Substitutions in an antibody Fv directed against a bacterial cytoplasmic protein

Target sequence: MAKIGENVSALIDKTVDFMASSQAFREYLNKTPPRNVVPTEIPQENAQLYLQRLAYYRQLYRPQQEEK

Starting Fv, with the heavy chain (HC) and light chain (LC) each numbered sequentially: VH: EVQLVQSGAEVKKPGSSVKVSCKASGYTFTDYLINWVRQAPGQGLEWMGEIVPEKDQAFYAQKFQGRVTITADKSTSTAYMELSSLRSEDTAVYYCARRTVDDYGISAMDYWGQGTTVTVSS VL: DIQMTQSPSSLSASVGDRVTITCRISENIYKYLAWYQQKPGKAPKLLIYAADKLEDGVPSRFSGSGSGTDFTLTISSLQPEDFATYYCQHQIGHLATFGQGTKLEIK

Structure prediction before any mutation:
Amino acid sequence: MAKIGENVSALIDKTVDFMASSQAFREYLNKTPPRNVVPTEIPQENAQLYLQRLAYYRQLYRPQQEEK
Amino acid sequence: EVQLVQSGAEVKKPGSSVKVSCKASGYTFTDYLINWVRQAPGQGLEWMGEIVPEKDQAFYAQKFQGRVTITADKSTSTAYMELSSLRSEDTAVYYCARRTVDDYGISAMDYWGQGTTVTVSS
Amino acid sequence: DIQMTQSPSSLSASVGDRVTITCRISENIYKYLAWYQQKPGKAPKLLIYAADKLEDGVPSRFSGSGSGTDFTLTISSLQPEDFATYYCQHQIGHLATFGQGTKLEIK
Repeated sequence: MAKIGENVSALIDKTVDFMASSQAFREYLNKTPPRNVVPTEIPQENAQLYLQRLAYYRQLYRPQQEEK
Repeated sequence: EVQLVQSGAEVKKPGSSVKVSCKASGYTFTDYLINWVRQAPGQGLEWMGEIVPEKDQAFYAQKFQGRVTITADKSTSTAYMELSSLRSEDTAVYYCARRTVDDYGISAMDYWGQGTTVTVSS
Repeated sequence: DIQMTQSPSSLSASVGDRVTITCRISENIYKYLAWYQQKPGKAPKLLIYAADKLEDGVPSRFSGSGSGTDFTLTISSLQPEDFATYYCQHQIGHLATFGQGTKLEIK
């Protein structure tokens, strides 16, 4: 039970992570406007995780801003 | 036509540095990314890193973090890769490649330079 | 880090044969996978992007399939000029990884 649940959860986290990274990178390249809409491919239970990872990658790709 | 023309072959001693250039033509340099990929004799392709010329920002494979510096000069449409603290294992052909990214995140390296042979020997 | 494993590492086949090369990825990468052909002494050439989309100018005997973790490159009728090494490659965000390559030899 824990072993199976852990494997599924880890796989979902990595999938969420890749999708968030892709969205943030496309925003960084100006290929898409910034979006906070969770993709329909992501299960509802992982929606908050997606938004957290999106924020992480947005920060990773943002060079130091001189003003807000 | 799109071209990536690299600098000529280099012979280097261990402990030194090498800087390879990649001059792009036939497209708007700042609309695409430049990647660096190397290939040791008889071996596969190894990704080293990339630069986003529009943002003047580079990203590196973990293996090369701290030894590689990738830069671009937008005024000459030229990317550079510098590898320091050379060892015999760094003997390879070094390629630059143009990377596309579409609106949906689909990406590929569609044009490649001719390669630059770097030989590290004492 | 993403691990990419191609199978087989090498193979021999005859002109006219159907050849299949596989690439397995340690993570679900959806369709963010490309295939490249490299002939000796030359730079790699893009064949397939987005797992199954043929690059312009690539012969239609080449095709790609797969999604997620398992991908294949197929050559439907092998030609003498298809003697080369083939690489799968994943790139998403700022990171890229190549498979170790598959060397195709023509008998």

All structures were predicted, and changes in binding were judged by a computed score rather than by experiment.

1. The HC D103E mutant was superior to the starting design by the score. In CDR-H3, Glu103 kept the charge of Asp103 and its backbone hydrogen bond to target Arg26, so the local contacts did not explain the gain. Elsewhere, LC His94 acquired a backbone hydrogen bond to target Tyr61, which may have contributed. This mutant became the baseline.

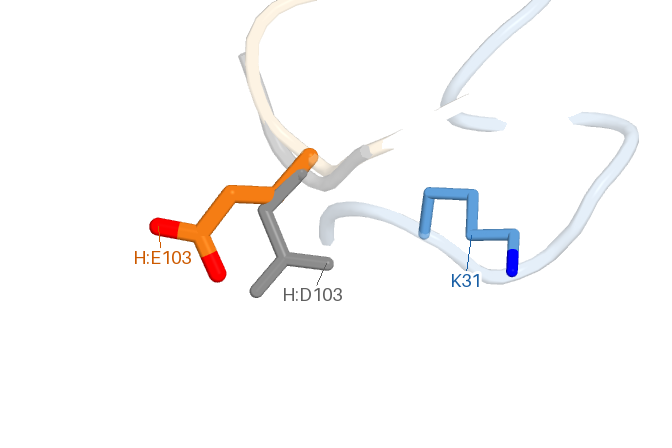
HC D103E near target Lys31, with the old side chain in gray, the new one in orange and target residues in blue. The close-ups each come from a single predicted structure, whose polar contacts are dashed; the text goes by what most predictions agree on, which may be fewer bonds.

2. HC D102Y + LC H94S was predicted to be strongly deleterious, and the baseline was retained. HC Asp102 had only grazed target Arg26 and Lys31, whereas LC His94, in CDR-L3, had rested against target Phe25 and Tyr61 and hydrogen bonded to the latter. Serine lacks the ring and reach of histidine, a plausible cause, but the mutant could not be placed reliably and neither substitution was tested alone.

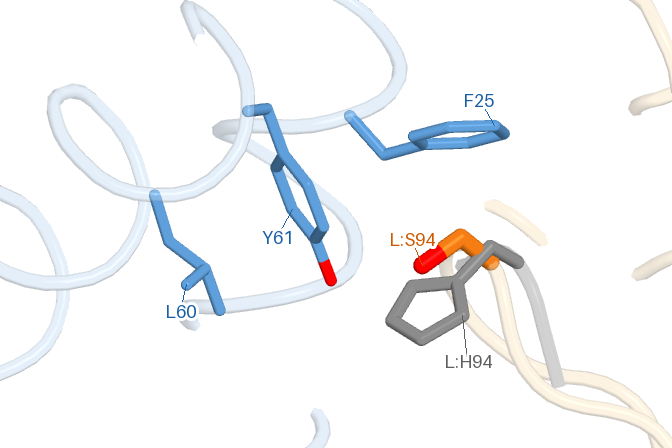
LC H94S with target Phe25, Leu60 and Tyr61.

3. HC Y104D was predicted to be neutral and was not adopted at this stage. Both tyrosine and aspartate made only marginal contact with target Arg26. The aromatic ring at this CDR-H3 position thus appeared dispensable, and the new negative charge formed no salt bridge with the arginine.

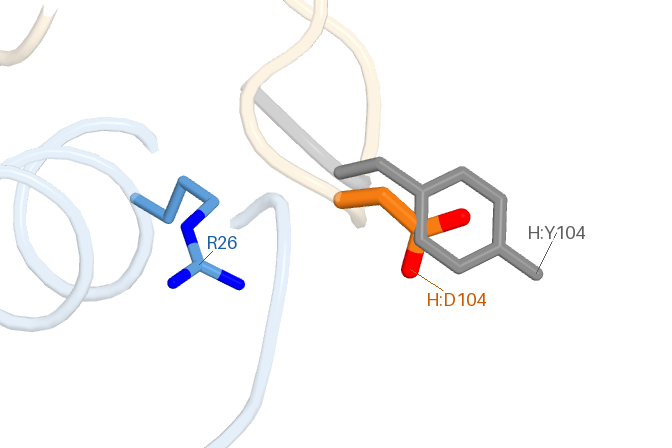
HC Y104D beside target Arg26.

4. The score did not distinguish HC D31L from the baseline, which stayed in place. Leucine, like aspartate, merely brushed target Lys31 from CDR-H1, so the added hydrophobic surface apparently found little to cover. HC Gln57 lost its nonpolar contact with target Tyr28 at no evident cost.

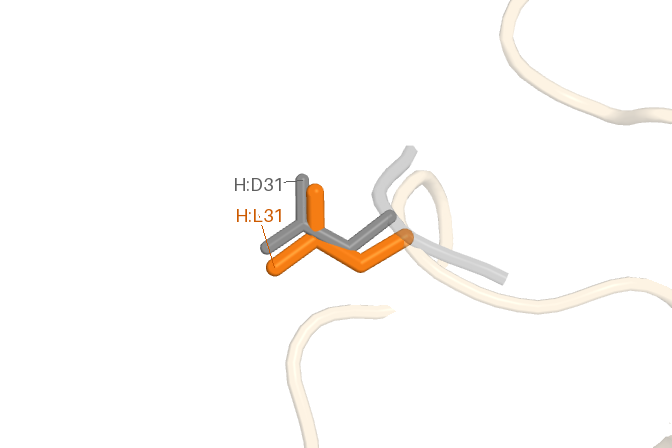
HC D31L, with no target residue close enough to be drawn.

5. HC V52I + HC R99S was a much poorer predicted binder and was discarded. Val52, in CDR-H2, had lain against target Tyr28 and Leu29, while Arg99 had scarcely reached target Phe25. Isoleucine may have crowded a close fit, or removing the arginine may have disturbed CDR-H3. No dependable model of the complex emerged to separate these possibilities.

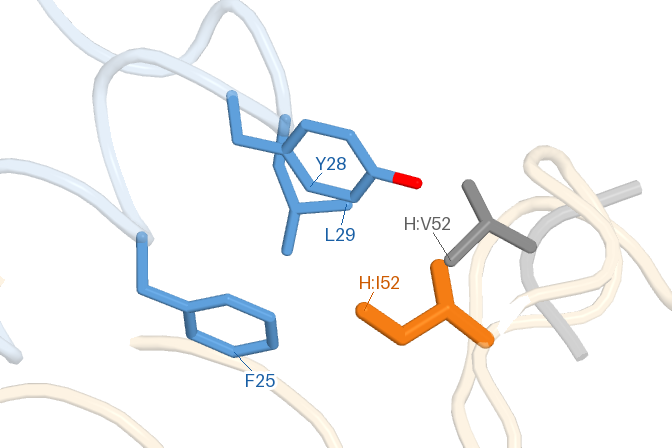
HC V52I with target Phe25, Tyr28 and Leu29.

6. HC Y104D + LC G93T was expected to be a stronger binder and became the new baseline. HC Asp104 again remained peripheral to target Arg26. In CDR-L3, Gly93 had only skimmed target Ser21, Phe25 and Tyr61, whereas Thr93 settled against Ser21 and Phe25. Since Y104D alone had been neutral, the gain probably came from threonine filling space along the target helix. It came despite lost contacts between HC Leu33 and target Phe25 and between LC Tyr30 and target Thr15, and the loss of the LC His94 backbone hydrogen bond.

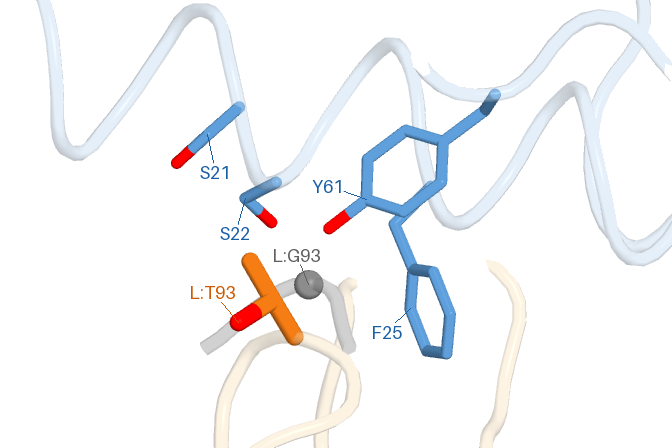
LC G93T with target Ser21, Ser22, Phe25 and Tyr61.

7. HC F59M + LC T93S proved far inferior by the score and was set aside. In CDR-H2, Phe59 had contacted target Tyr28 and Tyr61; methionine kept Tyr61 but exchanged Tyr28 for Phe25, which HC Leu33 also regained. LC Ser93 still met target Ser21 and Phe25, although without threonine's methyl group. A flexible chain may have served less well than a flat ring between the tyrosines, but the smaller residue at LC 93 could also have contributed.

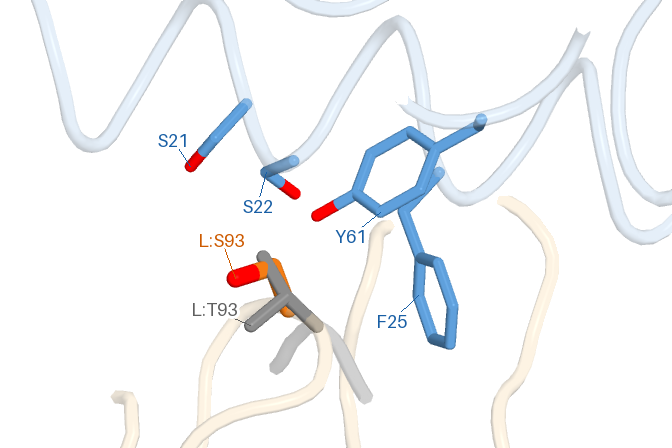
LC T93S with target Ser21, Ser22, Phe25 and Tyr61.

8. A much weaker binder was expected from HC G105Q + LC T93F, so neither substitution was kept. HC Gly105 had been at the edge of target Arg26, and LC Thr93 against target Ser21 and Phe25. The mutant's position on the target was too uncertain to interpret. Both substitutions added bulk, and either could have exceeded the room beside the helix.

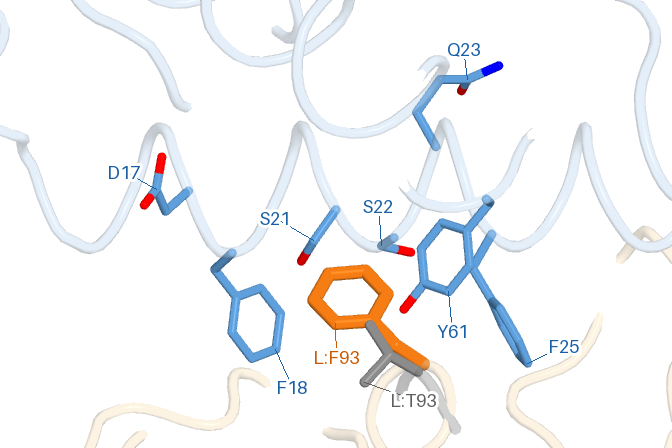
LC T93F, overlaid on the baseline pose, with target residues including Phe18, Ser21, Ser22, Phe25 and Tyr61.

9. LC E27D + LC Y32W, both in CDR-L1, was predicted to be deleterious and was not retained. Asp27 preserved the salt bridge of Glu27 to target Lys14 and also lay against that residue. Trp32, however, gave up the contact of Tyr32 with target Phe18 and only grazed target Ser22, while LC His90 lost Phe18 as well. Poorer enclosure of this phenylalanine was the likelier explanation, although the substitutions were not separated.

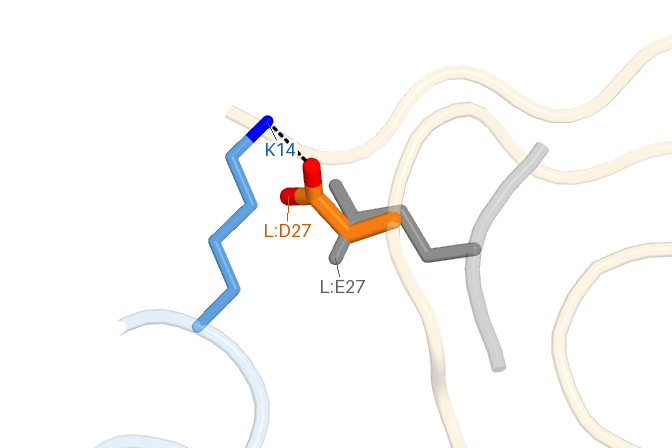
LC E27D beside target Lys14.

10. HC D31T left predicted binding essentially unchanged, and the baseline stood. Asp31 now made a backbone hydrogen bond to target Lys31, which threonine reduced to a glancing contact. Together with the leucine mutant, this suggested that the side chain at HC 31 mattered little.

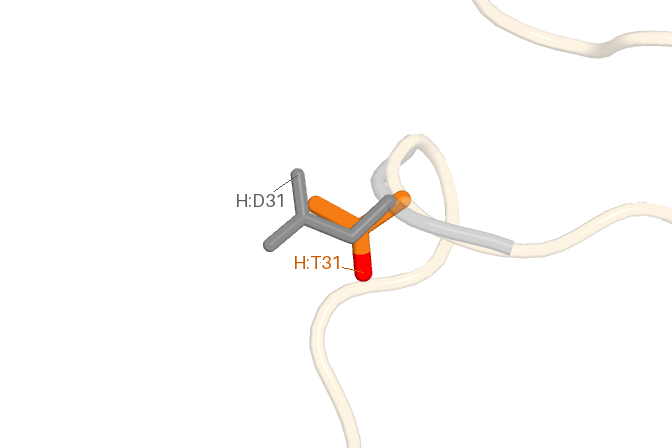
HC D31T, for which no target residue lies near enough to be shown.

11. HC Q57L + LC H94W was a markedly poorer predicted binder and was rejected. HC Leu57 still touched target Tyr28 but could not replace the hydrogen bond from glutamine. LC Trp94 stayed against target Tyr61, losing both its hydrogen bond and the contact with target Phe25. CDR-H2 was also affected: HC Phe59 left both tyrosines for Phe25, and HC Lys55 lost its bond to the Tyr28 backbone and approached the like charge of target Arg62. Larger nonpolar surfaces apparently did not compensate for the disrupted polar network.

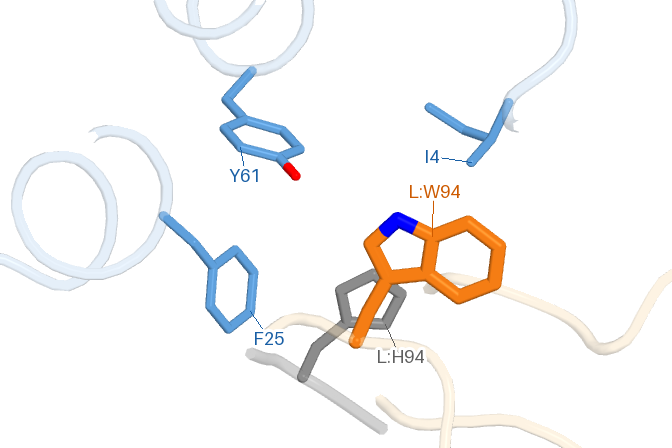
LC H94W with target Ile4, Phe25 and Tyr61.

12. By the score, HC L33I + LC N28S was inferior to the baseline, which was kept. HC Ile33 contacted target Leu29 as leucine had, and LC Ser28 remained as marginal to target Phe18 as asparagine. LC Tyr30 lost its contact with target Met19, but the contacts at the substituted positions offered no explanation.

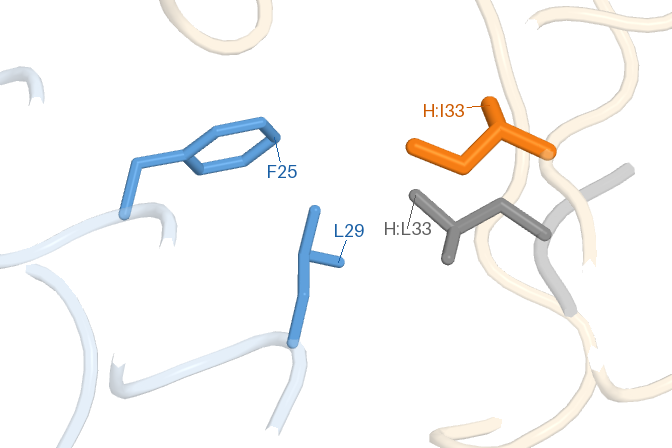
HC L33I with target Phe25 and Leu29.

13. HC F59I + LC N28L was expected to bind far more weakly and went no further. No trustworthy binding geometry was obtained. HC Phe59 had bridged target Tyr28 and Tyr61, whereas LC Asn28 had hardly met target Phe18. As with methionine, removal of the ring at HC 59 was a plausible cause, though it was again accompanied by a second substitution.

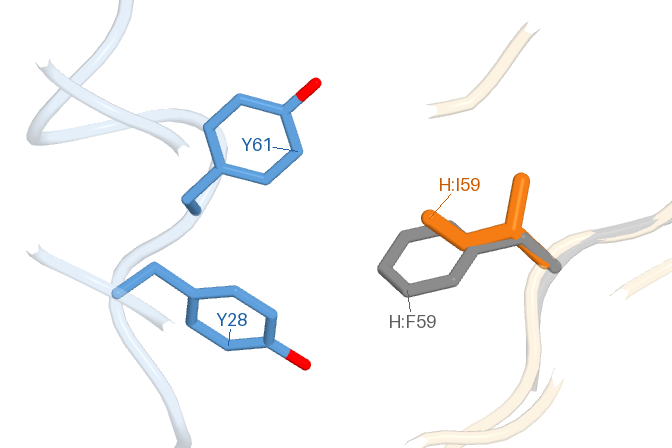
HC F59I, overlaid on the baseline pose, with target Tyr28 and Tyr61.

14. HC T100Y + LC Y30F was predicted to be beneficial and was carried forward as the baseline. Neither threonine nor tyrosine at HC 100 made persistent contact with the target. LC Phe30 kept the contacts of tyrosine with target Phe18 and Met19 but lacked its hydrogen bond to target Thr15. A nonpolar ring may have suited this hydrophobic patch, or HC Tyr100 may have supported CDR-H3; the contacts alone did not account for the gain.

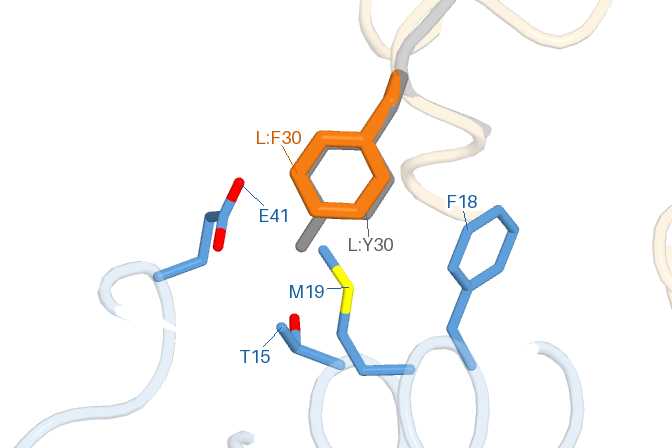
LC Y30F with target Thr15, Phe18, Met19 and Glu41.

15. HC E103T + LC H94F gave a poorer predicted binder, leaving the baseline unchanged. HC Thr103 maintained the backbone hydrogen bond to target Arg26 but removed a nearby negative charge. LC Phe94 still lay against target Phe25 and Tyr61 but could not hydrogen bond to the tyrosine, with which HC Phe59 also lost contact. This was consistent with a need for histidine's compact, polar ring, although the lost charge may have mattered too.

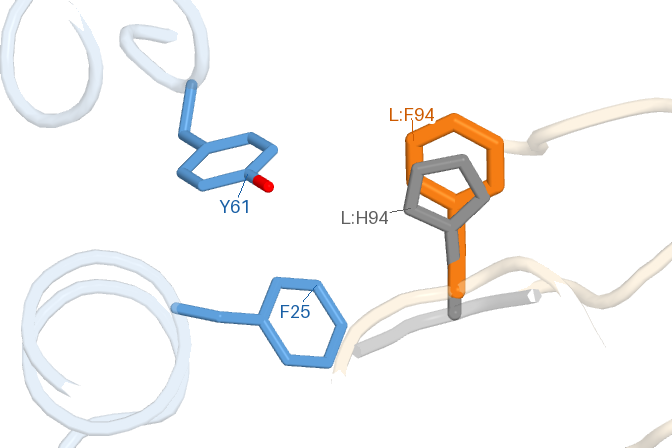
LC H94F with target Phe25 and Tyr61.

16. HC V101M + HC G105W, both in CDR-H3, was greatly inferior by the score and was not adopted. Met101 extended valine's contact with target Leu29 to Phe25 and Arg26. Trp105 spread across target Met19, Ser22, Gln23 and Arg26, where glycine had only brushed Arg26. The wider contact did not explain the decline. Crowding or loss of glycine's backbone freedom might have been responsible, and either would also fit the earlier G105Q mutant.

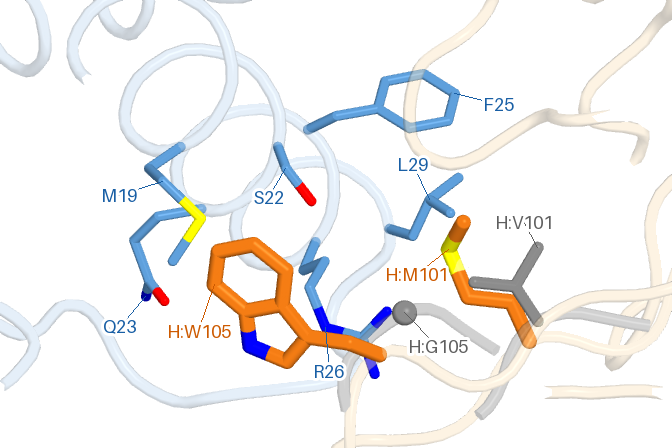
HC V101M + HC G105W with target Met19, Ser22, Gln23, Phe25, Arg26 and Leu29.

The best design overall was mutant 14, which carried HC T100Y + D103E + Y104D and LC Y30F + G93T. It was far superior to the starting design by the score, although its interface was predicted with only moderate confidence.

Final sequence: VH: EVQLVQSGAEVKKPGSSVKVSCKASGYTFTDYLINWVRQAPGQGLEWMGEIVPEKDQAFYAQKFQGRVTITADKSTSTAYMELSSLRSEDTAVYYCARRYVDEDGISAMDYWGQGTTVTVSS VL: DIQMTQSPSSLSASVGDRVTITCRISENIFKYLAWYQQKPGKAPKLLIYAADKLEDGVPSRFSGSGSGTDFTLTISSLQPEDFATYYCQHQITHLATFGQGTKLEIK

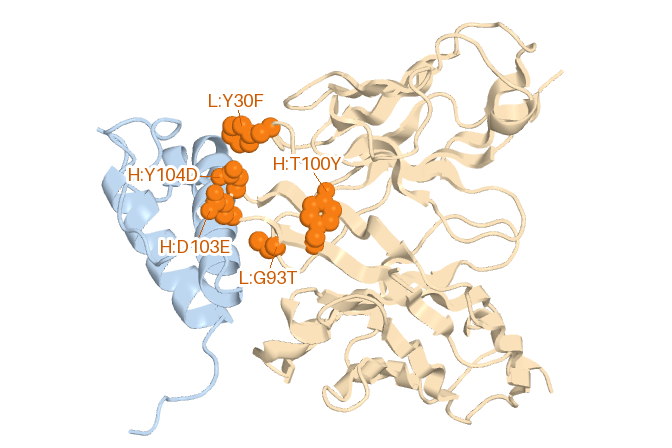
The final complex, with the target in pale blue, the binder in pale orange and side chains differing from the start as orange spheres.

The predictions favored a binder that covered the target's helical, largely hydrophobic face with closely fitting side chains. Target Phe18 was surrounded by LC Ile29, Phe30, Tyr32, His90 and Ile92, with Phe30 also covering target Met19, while acidic LC Glu27 paired with target Lys14. Target Ser21 and Phe25 suited a small, branched threonine at LC 93, and target Leu29 was met by aliphatic HC Leu33, Val52 and Val101.

Target Tyr28 and Tyr61 appeared to require both rings and polar partners: HC Phe59 between them, HC Lys55 and Gln57 hydrogen bonding to Tyr28, and LC His94 bonding to Tyr61 while touching Phe25. Glutamate was preferred to aspartate at HC 103, whose backbone bonded to target Arg26. HC 31 and 104 tolerated the substitutions tried.

The predictions argued against replacing HC Phe59 or LC His94, enlarging HC Gly105, or placing bulkier rings at LC 32 and 93, although each caution rested on paired substitutions. Additional contact was not sufficient in itself, and the favored designs preserved the fit around the target's aromatic residues.